# Mutational analysis of a nanobody designed against an HNH endonuclease domain protein

The starting design was a 124-residue nanobody (VHH) modelled against an HNH endonuclease domain protein, with CDR2 resting on a target helix and CDR3 reaching across the neighbouring strand to a second helix. All structures and effects on binding described here were predicted computationally, and none was measured.

Target sequence, possibly a single domain of the protein: MEMITTEVFTNELTNILNEAKLKGISYIDIQSRDLHIRVGGYPGKNHRMPTCCTVMKKMMKSRDYIINQPPKGLGATLVIRYYIE

Starting nanobody sequence: EVQLVESGGRLVRTGGSLRLSCAASGFTSDIKAMGWFRQAPGKEREVVAAIFLRNGNTWHADFVKGRFTISRDNAKNTVYLQMNSLKPEDTAVYYCAAAVLVGRAANAEYYDYWGQGTQVTVSS

Residues are numbered sequentially along each chain, not by an antibody scheme. In CDR2, Phe52 lay against target Ile37 and Arg38, and Trp59 against target Arg33 and Ile37, while Arg54, Asn55 and Asn57 hydrogen-bonded to the target backbone at Ile37 or Arg38. In CDR3, Leu101 sat among target Glu19, Ala20, Lys23 and Ile28. Nanobody Gly103, Arg104 and Tyr110 engaged the target strand from Asp29 to Gln31, and the backbones of nanobody Val102 and Ala105 bonded to target Arg38 and Asp34, respectively. Each mutant was made from, and compared with, the best design so far.

## 1. V102E/R104T

With V102E/R104T, predicted binding was far weaker than for the starting design. In CDR3, Val102 had bonded through its backbone to target Arg38, and Arg104 had stretched over target Asp29, Ile30, Gln31 and Val79, hydrogen-bonding to Gln31. The mutant could not be placed reliably. Threonine was probably too short to cover that surface, although either mutation could have been responsible.

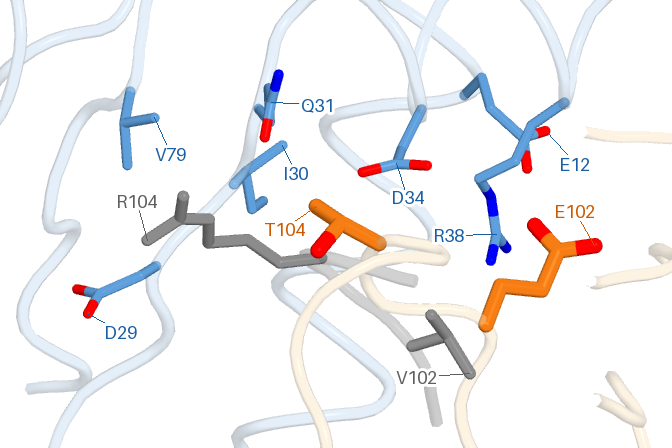
V102E/R104T laid onto the earlier pose, with old side chains in gray, new ones in orange and target residues, including Asp29, Gln31 and Arg38, in blue. The close-ups each come from a single predicted structure, whose polar contacts are dashed; some don't hold up in repeat predictions, and the text doesn't count them.

## 2. L101F/D112F

The CDR3 mutant L101F/D112F was strongly disfavored by the calculation. Leu101 had fitted between the target's Glu19–Lys23 helical segment and Ile28, whereas nanobody Asp112 had made no persistent contact. No dependable binding mode emerged, so a poor fit of the ring at 101 could not be distinguished from an effect of position 112 on the loop.

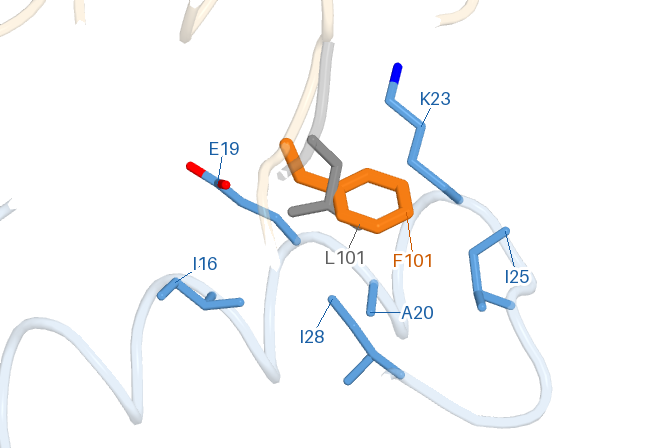
L101F among target Glu19, Ala20, Lys23 and Ile28.

## 3. N57F/R104L

Predicted affinity fell sharply with N57F/R104L. Asn57 in CDR2 had touched target Ile37 and bonded to its backbone, and Arg104 in CDR3 had bonded to target Gln31. Neither new side chain can form such hydrogen bonds, a plausible cost, but the mutant's placement was too uncertain to reveal new contacts.

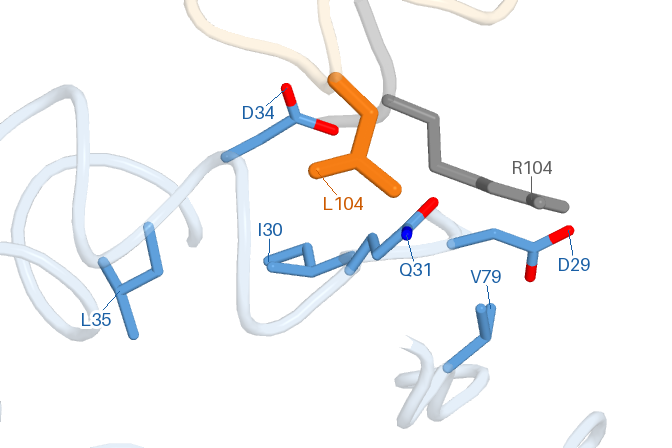
R104L superimposed on the earlier pose, near target Asp29, Ile30, Gln31 and Val79.

## 4. A105L

A105L made the modelled interaction stronger and was carried forward. Ala105 in CDR3 had formed a backbone hydrogen bond to target Asp34. Leucine preserved that bond and also laid its side chain against the aspartate, suggesting that it covered surface that alanine's methyl group could not reach.

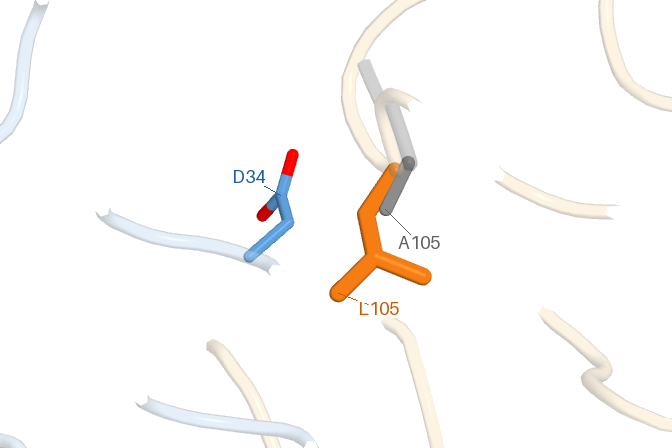
A105L beside target Asp34.

## 5. F52Y/V100E

Predicted affinity rose when F52Y/V100E was added, and this mutant became the best design so far. In CDR2, Tyr52 retained the ring's contacts with target Ile37 and Arg38, and its hydroxyl allowed a hydrogen bond to the backbone of target Asp34. In CDR3, Val100 had simply rested against target Lys23, whereas Glu100 formed a salt bridge with it. Either gain may have outweighed the loss of the bond between nanobody Val102 and target Arg38.

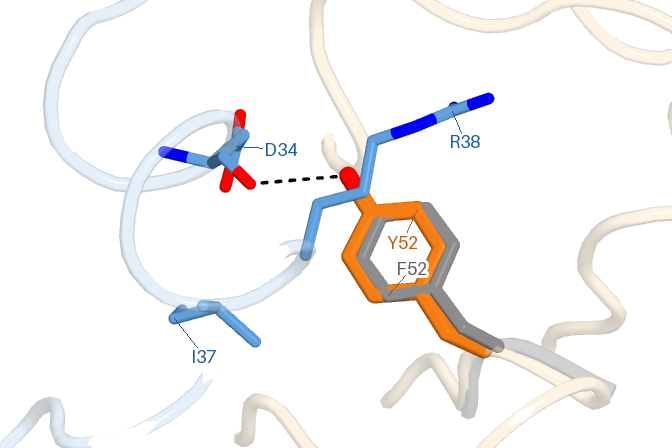
F52Y with target Asp34, Ile37 and Arg38.

## 6. Y52W/N57W

The modelled interaction became much weaker with Y52W/N57W in CDR2. Trp52 still met target Arg38 but lacked tyrosine's contacts with target Asp34 and Ile37. Trp57 lay against target Gly40 and Gly41, giving up asparagine's hold on Ile37. CDR3 gained some contacts, but the bulky indoles appeared to be poor substitutes for well-placed hydrogen bonds to the helix backbone.

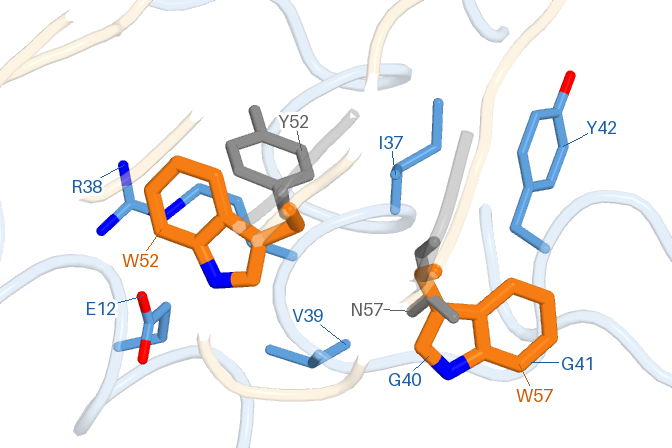
Y52W/N57W near target Ile37, Arg38, Gly40 and Gly41.

## 7. N57S/N107S

N57S/N107S gave far weaker predicted binding. In CDR2, Ser57 only grazed target Ile37, and the bond to that residue's backbone passed from nanobody Asn57 to Asn55. Nanobody Tyr52 also lost its bond to target Asp34. Position 107 in CDR3 had no lasting target contact before or after, so the visible losses lay in CDR2, although an indirect effect of N107S remained possible.

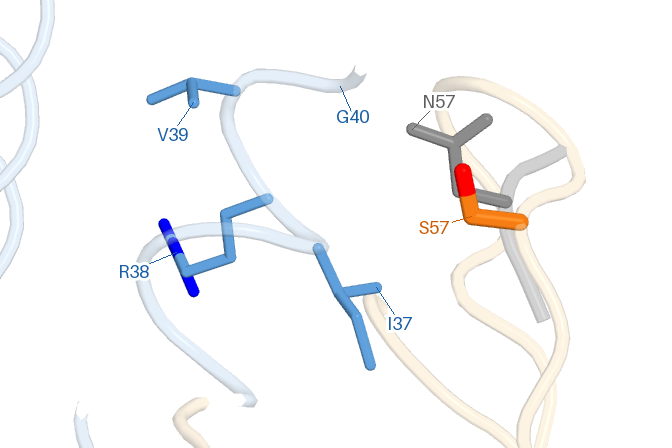
N57S beside target residues Ile37 to Gly40.

## 8. Y52A/R104K

Y52A/R104K caused a large fall in predicted affinity. Alanine removed the CDR2 side chain that had engaged target Asp34, Ile37 and Arg38. Lysine kept the positive charge in CDR3 but lacked the flat guanidinium group of the arginine that had lain along the target strand. No trustworthy pose was obtained, and the two effects could not be separated.

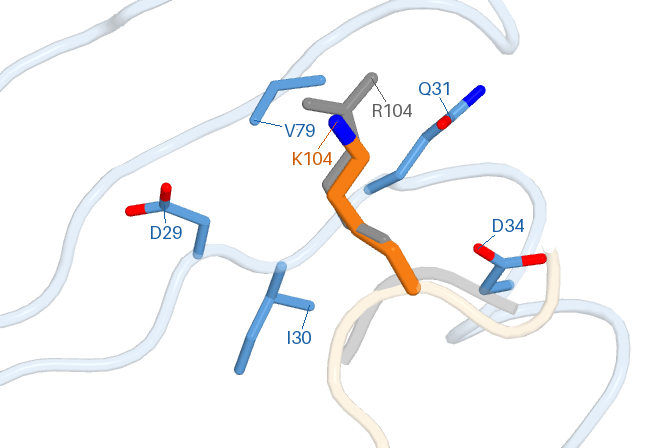
R104K with target Asp29, Ile30, Gln31 and Val79.

## 9. N57G/T58S

The calculation favored N57G/T58S, and both CDR2 mutations were retained. Gly57 gave up asparagine's hydrogen bond and close contact with target Ile37, while position 58 remained at the fringe of that residue. Nanobody Asn55 now bonded to the Ile37 backbone, and nanobody Tyr52 settled against target Asp34.

The Asn55 bond had also appeared with Ser57, so it could not explain the gain alone. Here, however, Tyr52 kept its hydrogen bond. Glycine's backbone freedom may have helped the loop seat itself, though T58S may also have contributed.

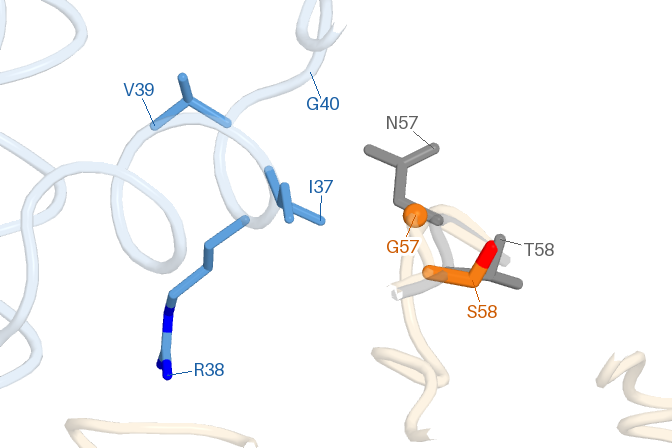
N57G/T58S beside target residues Ile37 to Gly40.

## 10. R104G

Predicted binding was much weaker with R104G. Arg104 in CDR3 had covered target Asp29, Ile30 and Val79 and bonded to Gln31, but glycine made only glancing contact with target Asp29 and Asp34. Other losses included the backbone pairing of nanobody Gly103 with target Gln31 and a salt bridge between CDR1 Lys32 and target Glu19. This single mutation suggested that the arginine helped position the wider interface.

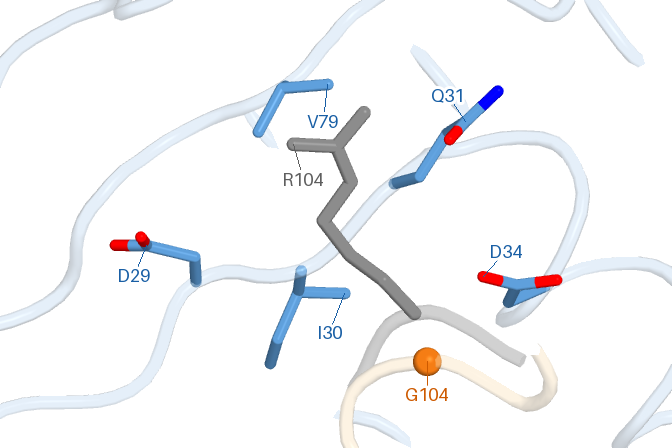
R104G near target Asp29, Gln31, Asp34 and Val79.

## 11. G103S/R104L

G103S/R104L in CDR3 was heavily disfavored by the calculation. Ser103 touched target Ile28 and Ile30 and bonded to the Asp29 backbone, while Leu104 met target Asp29 and Gln31 and bonded through its own backbone to Asp34. However, neither position retained its hydrogen bond to target Gln31, and nanobody Lys32 lost its salt bridge. The new contacts apparently did not compensate.

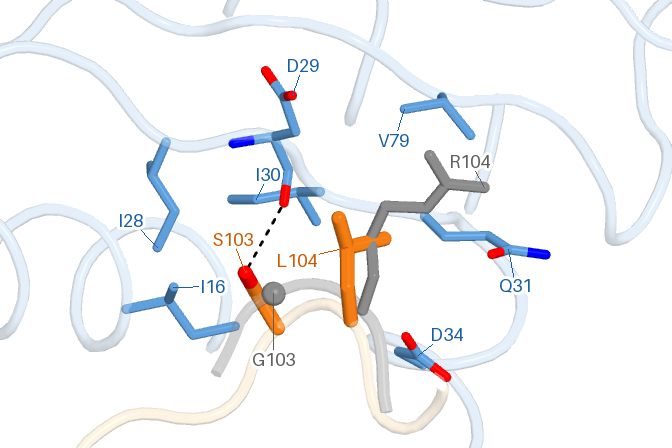
G103S/R104L along target Ile28 to Gln31, with target Asp34.

## 12. W59E

With W59E, predicted affinity fell steeply. Trp59 in CDR2 had rested on target Arg33, an aromatic ring being a good partner for arginine. Glutamate might have paired with that arginine, but instead lay close to the negatively charged target Asp34, with which nanobody Tyr52 lost its contacts. Lost packing and charge repulsion probably both contributed.

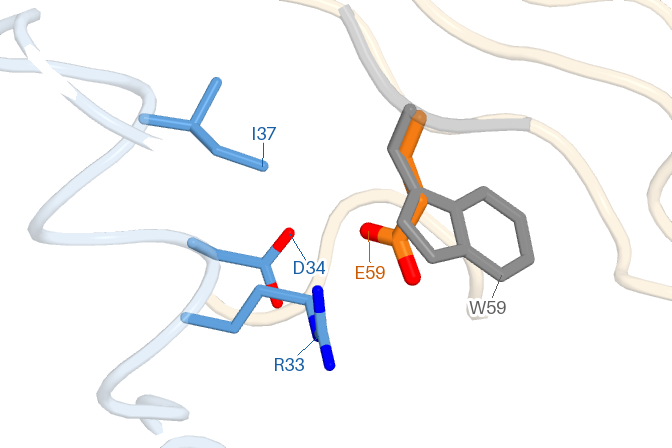
W59E with target Arg33, Asp34 and Ile37.

## 13. K32R/L101F

K32R/L101F left the modelled interaction far weaker. In CDR1, Arg32 scarcely reached target Glu19, with which lysine had formed a salt bridge. In CDR3, Phe101 kept leucine's partners and added target Ile16 and Ile25, while in CDR2 Tyr52 switched its hydrogen bond from target Asp34 to Arg38. Both mutants containing Phe101 fared poorly, hinting that the ring disturbed the fit despite its wider contact, but L101F was never tested alone.

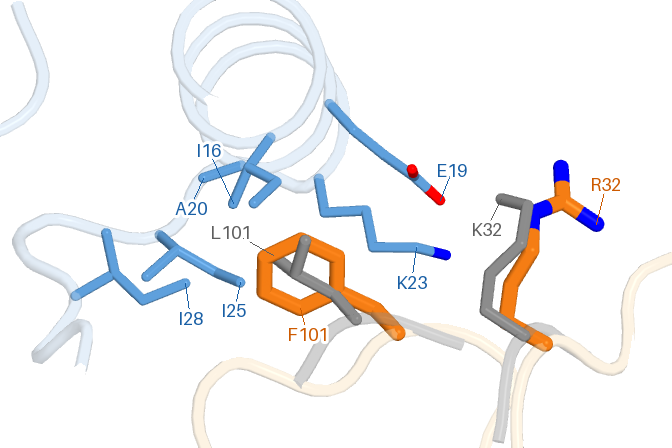
K32R/L101F with target Ile16, Glu19, Lys23, Ile25 and Ile28.

## 14. R54E/N55E

Far weaker binding was predicted for R54E/N55E in CDR2. Arg54 had sat near the like-charged target Arg38, but had also bonded to its backbone and formed a salt bridge with target Glu12. Nanobody Asn55 had bonded to the target backbone at Ile37 and Arg38. The mutant had no reliable pose, perhaps because glutamate cannot donate hydrogen bonds to backbone carbonyls and would repel Glu12.

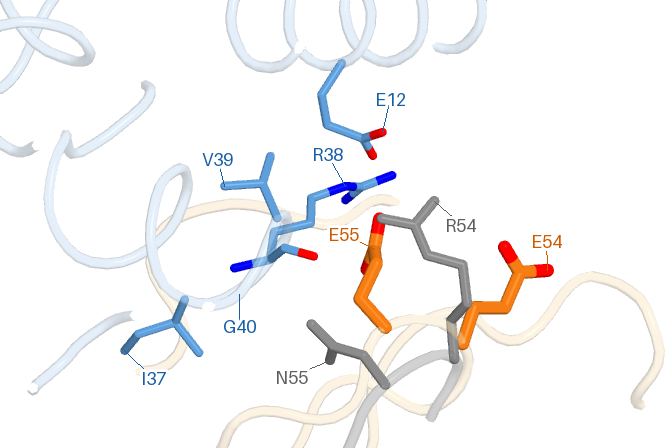
R54E/N55E overlaid on the earlier pose, near target Glu12, Ile37 and Arg38.

## 15. G103S

G103S alone weakened predicted binding, though less severely than G103S/R104L. In CDR3, Ser103 kept glycine's backbone bond to target Gln31, touched target Ile28 and Ile30, and bonded to the Asp29 backbone. Nanobody Leu105 also reached target Ile37, while nanobody Tyr52 lost its packing against target Asp34. These contacts did not readily explain the decline; the loop may have needed a conformation better suited to glycine.

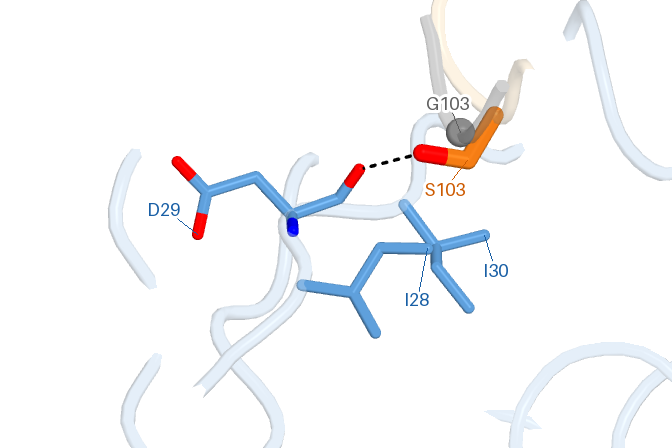
G103S beside target Ile28, Asp29 and Ile30.

## 16. A106W

The calculation strongly disfavored A106W. Ala106 in CDR3 had only brushed target Arg33, whereas tryptophan spread over target Gln31, Arg33 and Asp34 and hydrogen-bonded to Gln31. Nanobody Leu105 lost its packing against Asp34, which suggested crowding, but the contacts did not account for so large an effect.

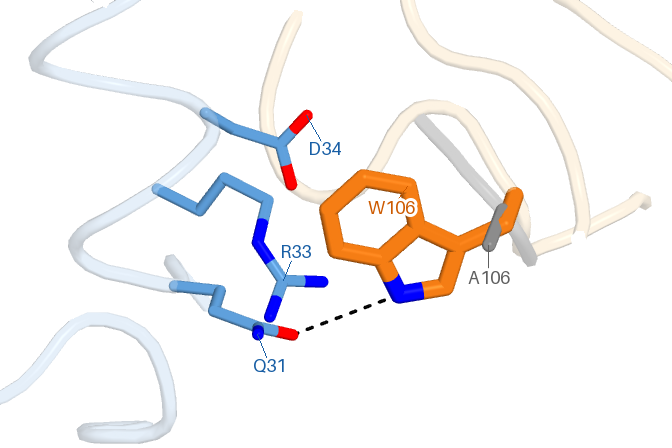
A106W with target Gln31, Arg33 and Asp34.

## 17. L105V

Predicted affinity fell with L105V. Like leucine, valine at this CDR3 position touched target Asp34 and bonded to it through the backbone. The hydrogen bond from nanobody Tyr52 moved from the backbone of Asp34 to its side chain. Such similar contacts left the cause unclear, although the shorter, β-branched valine may have fitted less well.

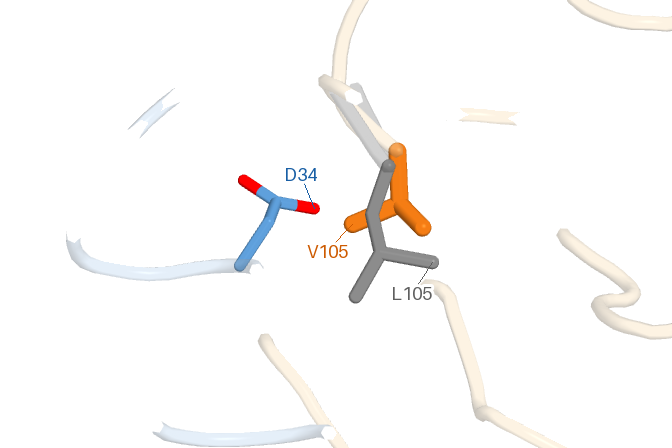
L105V beside target Asp34.

## The resulting design and the target's preferences

The best design overall carried F52Y/N57G/T58S/V100E/A105L, accumulated from mutants 4, 5 and 9. Its predicted binding was far stronger than that of the starting design, and its interface was modelled with confidence.

Final nanobody sequence: EVQLVESGGRLVRTGGSLRLSCAASGFTSDIKAMGWFRQAPGKEREVVAAIYLRNGGSWHADFVKGRFTISRDNAKNTVYLQMNSLKPEDTAVYYCAAAELVGRLANAEYYDYWGQGTQVTVSS

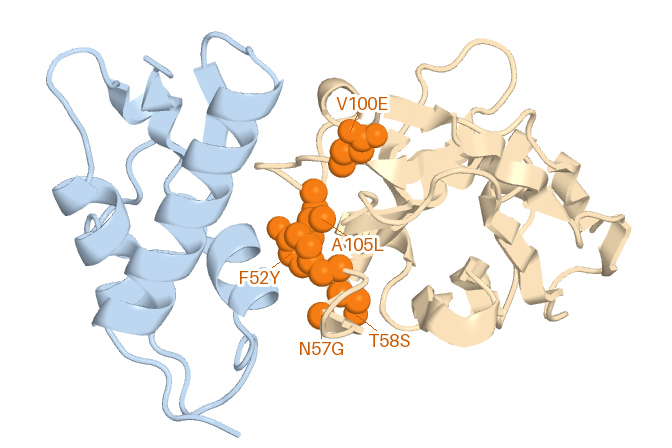
The final complex, with the target in pale blue, the nanobody in pale orange and side chains that differ from the start as orange spheres.

Along the target's Ile28–Gln31 strand, the predictions favored a CDR3 with glycine at 103 for backbone pairing and a long, hydrogen-bonding arginine at 104, accompanied by Tyr110. Leucine was preferred to alanine or valine at nanobody position 105, against target Asp34. At the target's Glu19–Lys23 helical segment, the favored design placed an aliphatic Leu101 alongside complementary charges, Lys32 for target Glu19 and Glu100 for target Lys23. At the target's Arg33–Arg38 helix, it presented aromatic Tyr52 and Trp59 and the hydrogen-bond donors Arg54 and Asn55, with the small Gly57/Ser58 pair nearby.

The calculations disfavored mutants that replaced nanobody Arg104, put acidic residues at 54/55 or 59, or introduced tryptophan at 52/57 or 106, or phenylalanine at 101, although several of these were tested only in pairs. Additional contact alone did not ensure stronger predicted binding. The predictions favored modest changes in size and polarity that kept CDR3 paired with the target strand and CDR2 hydrogen-bonded to the adjoining helix.